The target was an adenine-specific, site-specific DNA methyltransferase from Bacillota, possibly a single domain of it.

Target sequence: MENYTNEELTAALWEVASTISKCEKMQGKFAQGTSQCSLLRNRIKAMDISKLLIENKLAKKEQKIIEQYTKEELIKALKPVVSVISKCEKAQGKFEEGTTHHRRLENLIKAMNISKGLLEEQLTLME

Starting binder sequence: MSKQEAAEIAMAIYLAFSDKELDEIEEKLQKAVAEAAEEGEPLTLETKKRHLYKTLREVGYSDEFIDKMFELAGDDGLKVLLQAFGV

Here is the predicted structure of the unmutated complex.
């Protein structure tokens, strides 16, 4: 039995795609060579990997991740995913429950936890 | 708080806005800052923060929300957030 329903995976895919879009828009505002540009580049790559993992899970295909990303790239994607979870949880504590921003952060945190789980699952398969 | 931590907090805040809100804030904020600069306003962190505050009010956020957001981000985080909106 899979850990995630198709409904949960579909919602996570939407959140990841939305995050990529926002990060790409924000990245265009920072000069190349800045730490902010590097942070966004690493986040976008982690989200691209997450997107492919979720897509493959929905389609029940796991072979394509190996064709596009190395084990090292998958390991490095964990840190940006964990960082997004941690900072979103910290920020969420500043917004009152029931507000729009609290709910948006909750949904993003759920999506990132799915991404983390799929990354960890994939890395276990490549041991 | 380190500058790396401030940038990550600013990005978490940015990601908490809807796509429509991000577009509206960016458009209004850039217009306000550009118009003020044409009238001779100095382009400092403090003047940009004032414009961001006013813009968030115009979009519909309460003073309480904006104050908490500014406190959470701090000056280092607000620099990152302002730059994310193109100012």
């Amino acid at each position: 039995m899979e850990n995630y329903t198709n409904e949960e995976l579909t919602a996570a895919l939407w959140e990841v795609a939305s995050t990529i879009s926002k990060c790409e828009k924000m990245q265009g505002k920072f000069a190349q060579g800045t730490s902010q540009c590097s942070l966004l580049r690493n986040r976008i790559k982690a989200m691209d990997i997450s997107k492919l993992l979720i897509e493959n899970k929905l389609a029940k295909k796991e072979q394509k991740i190996i064709e596009q990303y190395t084990k090292e790239e998958l390991i490095k994607a964990l840190k940006p995913v964990v960082s997004v979870i941690s900072k979103c949880e910290k920020a969420q504590g500043k917004f009152e429950e029931g507000t729009t921003h609290h709910r948006r952060l909750e949904n993003l945190i759920k999506a990132m936890n799915i991404s983390k789980g799929l990354l960890e699952e994939q890395l276990t398969l490549m041991e | 708080m380190s500058k790396q931590e401030a940038a990550e907090i600013a990005m978490a805040i940015y990601l908490a806005f809807s796509d429509k809100e991000l577009d509206e804030i960016e458009e209004k904020l850039q217009k306000a800052v550009a118009e003020a600069a044409e009238e001779g306003e100095p382009l400092t962190l403090e003047t940009k923060k004032r414009h961001l505050y006013k813009t968030l009010r115009e979009v519909g956020y309460s003073d309480e929300f904006i104050d908490k957001m500014f406190e959470l981000a701090g000056d280092d985080g607000l620099k990152v957030l302002l730059q994310a909106f193109g100012v």

All structures and binding effects described here were computed, not measured.

Q4N left predicted binding essentially unchanged. The mutation shortened an amide side chain in the binder's first helix, but neither version could be placed reliably on the target, so there were no contacts to compare. The starting design remained the current lead.

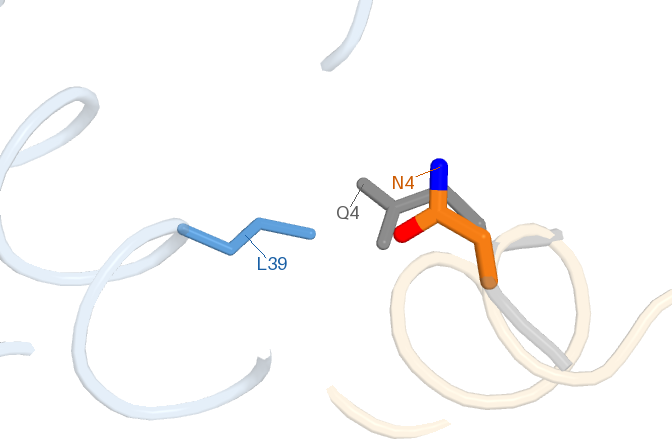
Q4N near target L39, with the old side chain in gray, the new one in orange and target residues in blue. The close-ups each come from a single predicted structure, whose polar contacts are dashed; the discussion ignores those that don't recur across predictions.

D19E+E26Y+A84I outperformed the starting design in silico and became the current lead. A defined binding mode emerged. In binder helix 2, E19 formed a hydrogen bond to target S21 and a salt bridge with target K25, while Y26 grazed target K29. In helix 5, I84 rested against target M26 and F30. Longer acidic reach and added nonpolar surface could both have helped.

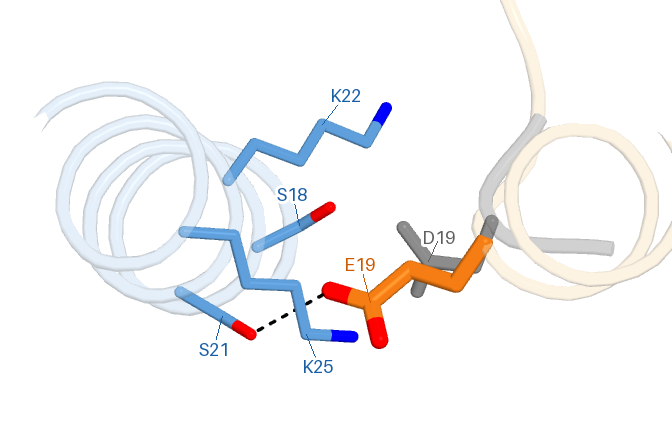
D19E with target S18, S21, K22 and K25.

A16L was predicted to diminish binding sharply. The binder's A16, in helix 1, had fitted against target H101 and L105, and with leucine there the complex could no longer be modelled with confidence. The space probably suited a methyl group but not a larger, branched side chain.

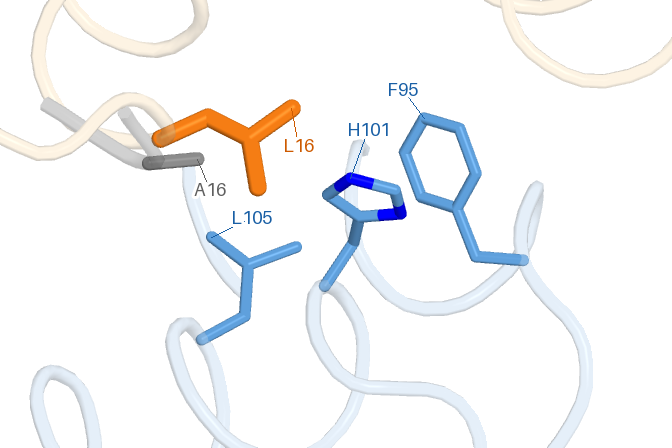
A16L with target F95, H101 and L105.

With A12G+A16S+E19L, predicted affinity decreased, and no dependable pose remained. Binder A12 had sat against target K87 and C88. Glycine removed its methyl group, serine put a hydroxyl where A16 had met target L105, and leucine could not make the polar bonds of E19 to target S21 and K25. Any of these could have been responsible.

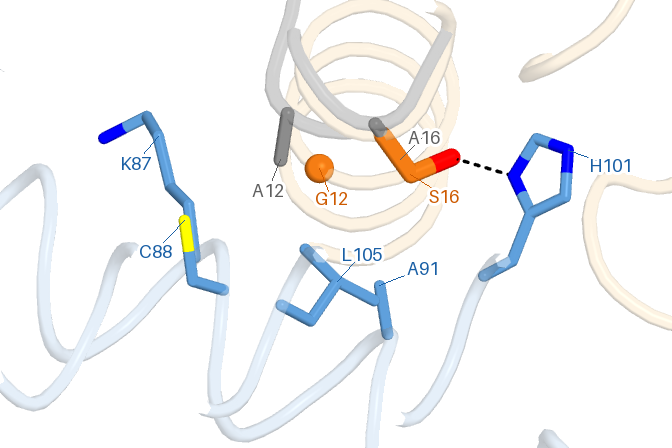
A16S and A12G with target K87, C88, A91, H101 and L105.

The reversion I84A strongly underperformed the current lead in silico. Binder I84 had covered target M26 and F30, and trimming it left the binder's placement uncertain. In this sequence, the larger hydrophobic side chain appeared to be needed to hold helix 5 on that patch.

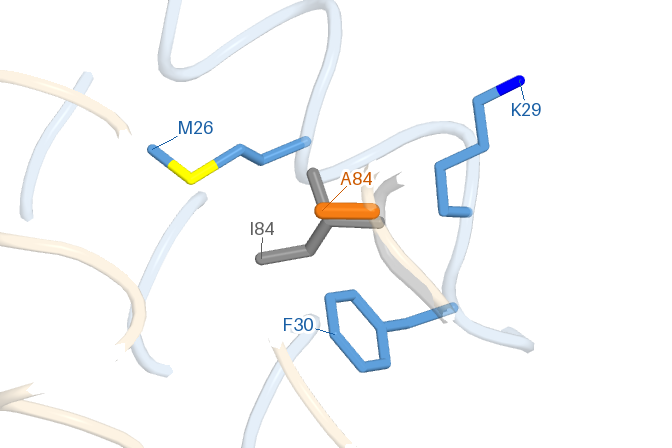
I84A, overlaid on the earlier design's pose, with target M26, K29 and F30.

Predicted binding was much weaker for M1Q+A12Y+F17N, which had no well-defined pose. Binder M1 had only brushed target K90. Tyrosine may have been too bulky for the spot A12 occupied beside target K87 and C88, and asparagine removed the ring that the binder's loop residue F17 had laid against target H101. The effects could not be separated.

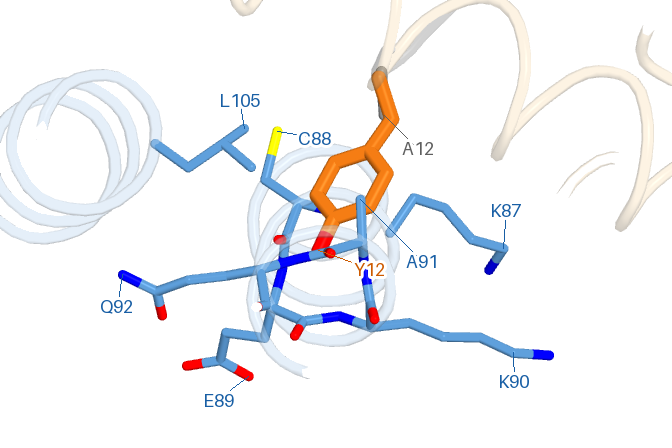
A12Y, overlaid on the earlier design's pose, with target K87, C88, A91, L105 and neighbouring residues.

I9W+A16Q+F17T was expected to reduce affinity greatly. In the current lead, binder I9 lay along target K87 and K90, while A16 and F17 both met target H101. The variant, which could not be positioned reliably, enlarged two helix 1 side chains and dropped the aromatic ring at 17. Crowding at position 16 would fit the A16L result, though it was not isolated here.

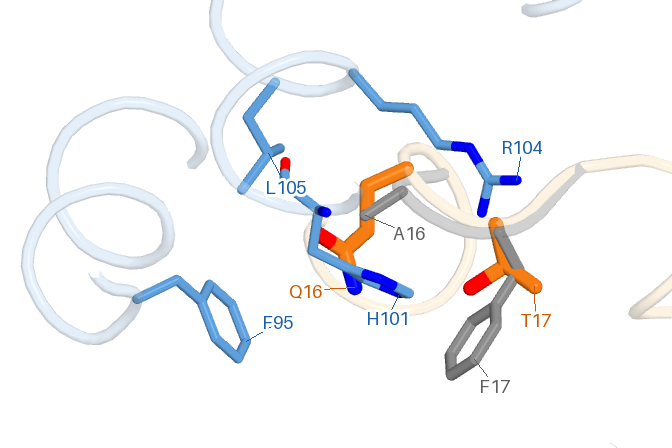
A16Q and F17T, overlaid on the earlier design's pose, with target F95, H101, R104 and L105.

Predicted affinity fell steeply with Y14K+L22K+D23S, and the binding mode became unclear. Binder Y14 had leaned on target K22 and M26, binder L22 on target K22, and binder D23 had lightly touched target K25. Adding two lysines and removing an acid beside this lysine-rich surface plausibly caused repulsion as well as a loss of packing.

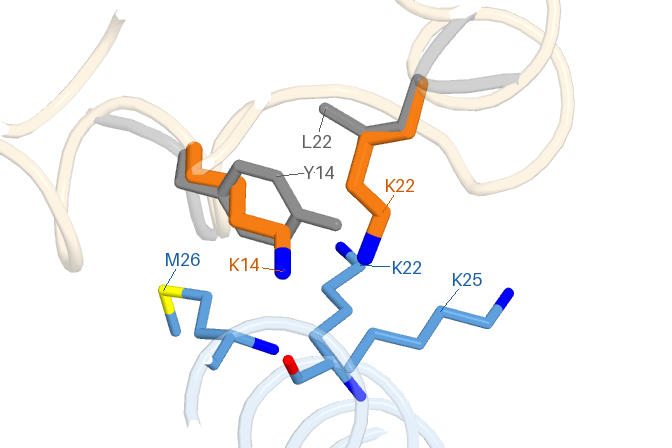
Y14K and L22K, overlaid on the earlier design's pose, with target K22, K25 and M26.

F17S underperformed in silico. Binder F17 had packed against target H101 and made a backbone hydrogen bond to target K22, whereas the serine variant gave no trustworthy pose. Serine has the same backbone atoms, so the loss more likely came from the missing ring, through its packing or its support of the loop.

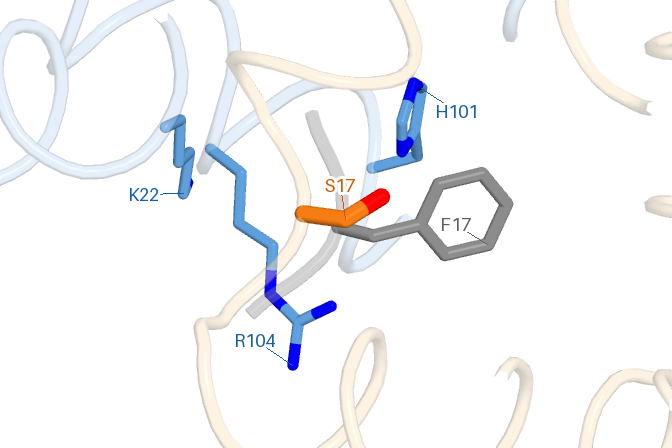
F17S with target K22, H101 and R104.

S18T+F65I+I84A was predicted to boost binding and became the current lead. Binder T18, like the serine before it, only skimmed target K22 and R104. In helix 4, F65 had contacted target F95 and H101, whereas I65 contacted F95 and T99. Binder M69 now reached target F95 and H101, and binder Y26 settled onto target K29. Binder L15 lost its contact with target M26, and binder K68 its salt bridge with target E96.

Binder A84 still touched target M26 and F30. Since I84A alone had been so costly, the accompanying mutations apparently compensated, perhaps because the smaller residue at 65 let helix 4 sit differently.

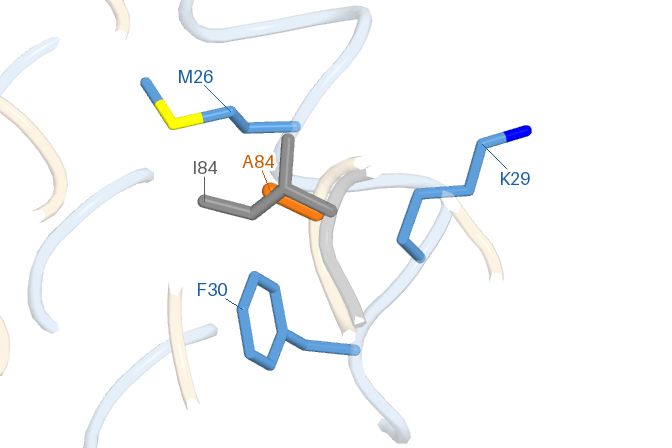
I84A with target M26, K29 and F30.

L22N+I65F+V80I was expected to reduce affinity substantially, and its pose was unresolved. It put a polar residue where binder L22 had met target K22, restored the ring at 65 beside target F95, and enlarged binder V80 against target F30. Pairing F65 with A84 had also given an uncertain pose in the starting design and the I84A variant, although the other two mutations could have contributed.

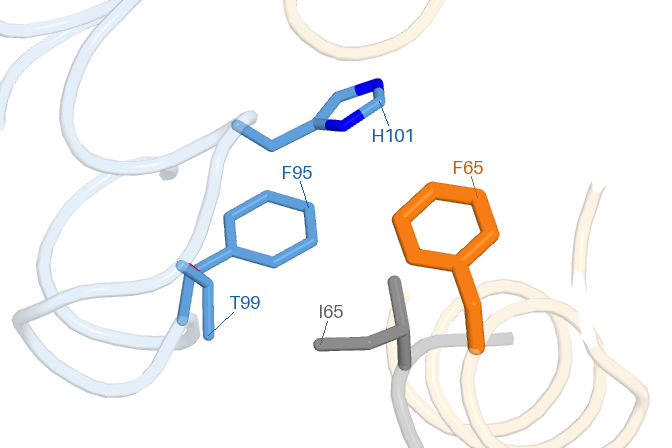
I65F with target F95, T99 and H101.

For E5R+A7I+Y61F, predicted binding was far weaker, with no credible placement on the target. Binder E5 had lain against target K87 and formed a salt bridge with target K90, lysines that arginine would tend to repel. Binder Y61 had packed against target H101 and hydrogen-bonded to target R104, and phenylalanine lacked its hydroxyl. Binder A7 had made only glancing contact with target Q36.

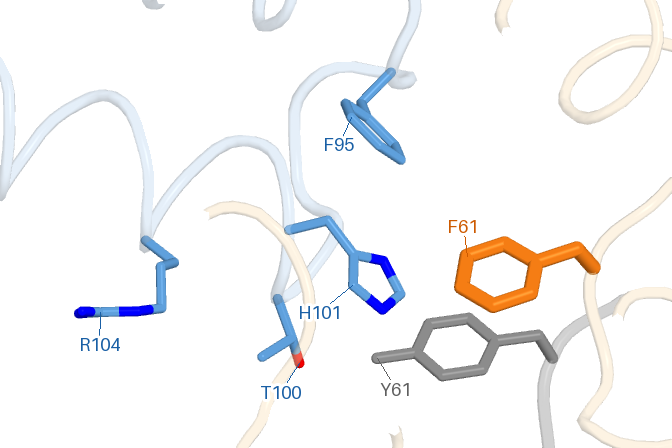
Y61F with target F95, T100, H101 and R104.

M11Y+L15M+K68E underperformed by a wide margin in silico and yielded no reliable complex. Binder M11 had nestled among target M26, Q36, L39 and L40, where a rigid tyrosine may not have fitted. Binder L15 had packed against target T19, K22 and L108, with a backbone hydrogen bond to K22, and binder K68 against target F95. No single mutation could be blamed.

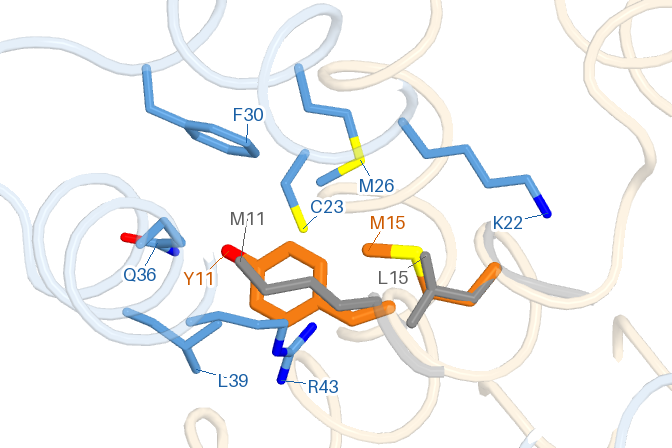
L15M and M11Y with target K22, C23, M26, F30, Q36, L39 and R43.

With A73L, predicted affinity increased greatly, and the variant became the current lead. Neither residue at this helix 4 position made steady contact with the target. Elsewhere, binder M11 gained contact with target F30, and binder I13 with target A91 and F95, while binder E5 no longer packed against target K87, nor binder M69 against target F95. The effect was presumably indirect: leucine may have filled space within the binder and adjusted how helix 1 was presented.

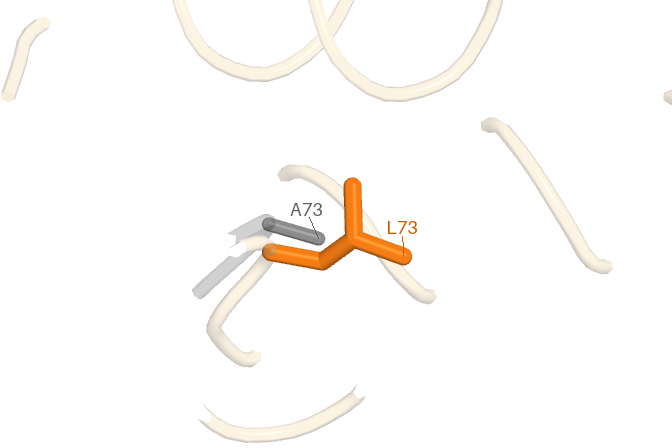
A73L, with no target residue close enough to be drawn.

K68E on its own was predicted to diminish binding. Binder K68 had lain alongside target K94, which glutamate scarcely reached. Contacts were also lost between binder M11 and target F30, binder A12 and target C88, and binder M69 and target H101. An acid might have seemed a good partner for K94, but the shorter side chain and the nearby target E96 may have outweighed that attraction.

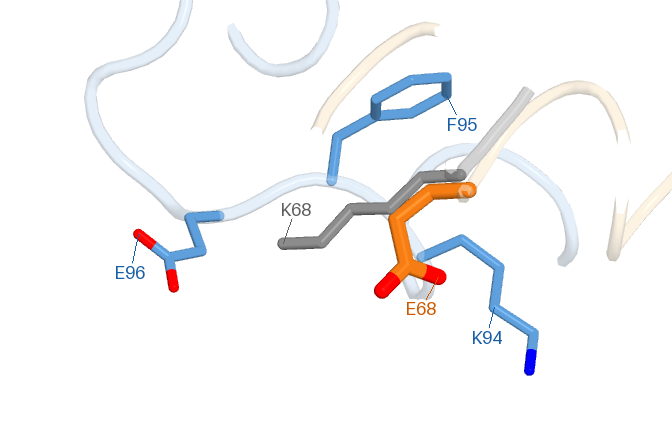
K68E with target K94, F95 and E96.

Predicted binding was much weaker with F17L+K68R+Q83L. Binder L17 kept the backbone hydrogen bond to target K22, and R68 still lay against target K94. In helix 5, L83 retained contact with target F30 but could not make the hydrogen bond from Q83 to the backbone of target K29. Binder I13 lost target A91 and binder A84 lost target F30, while binder Y61 gained a hydrogen bond to target H101 and binder M69 regained target F95. These shifts did not clearly account for so large a drop.

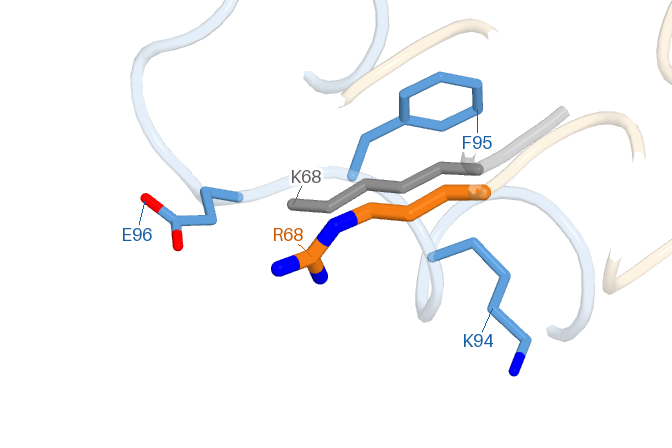
K68R with target K94, F95 and E96.

The best design overall was the A73L variant, which carried S18T+D19E+E26Y+F65I+A73L relative to the start. It had a confidently modelled interface and far stronger predicted binding than the starting design.

Final binder sequence: MSKQEAAEIAMAIYLAFTEKELDEIYEKLQKAVAEAAEEGEPLTLETKKRHLYKTLREVGYSDEIIDKMFELLGDDGLKVLLQAFGV

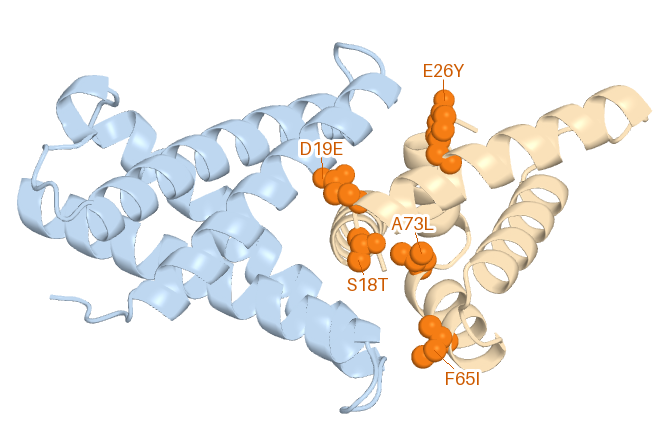
The final complex, with the target in pale blue, the binder in pale orange and side chains that differ from the start as orange spheres.

Taken together, the predictions favored a closely fitted, largely nonpolar face on binder helix 1. M11 lay against target M26, F30 and L40, I13 against A91 and F95, Y14 against K22 and M26, and L15 against T19, K22 and L108. Alanine was preferred at binder position 16, facing target L105, and probably at 12, facing K87 and C88. On the flanks, binder I65 covered target F95, and binder V80, Q83 and A84 gathered around target F30. The preferred size at 84 depended on the rest of the sequence, and leucine was favored at 73 despite lying outside the interface.

Around this core, the predictions favored acids facing the target's basic residues: binder E5 with K90, E8 with K87, E19 and D23 with K25, E21 with R104, and E71 with K94. Binder Y61 and Q83 added hydrogen bonds to target R104 and the K29 backbone. Many of these roles rested on modelled contacts or combined mutations alone. The clearest things to avoid were extra bulk at binder position 16, a small polar residue at 17 and glutamate at 68, with less direct evidence against new positive charge facing target K22, K25 or K90.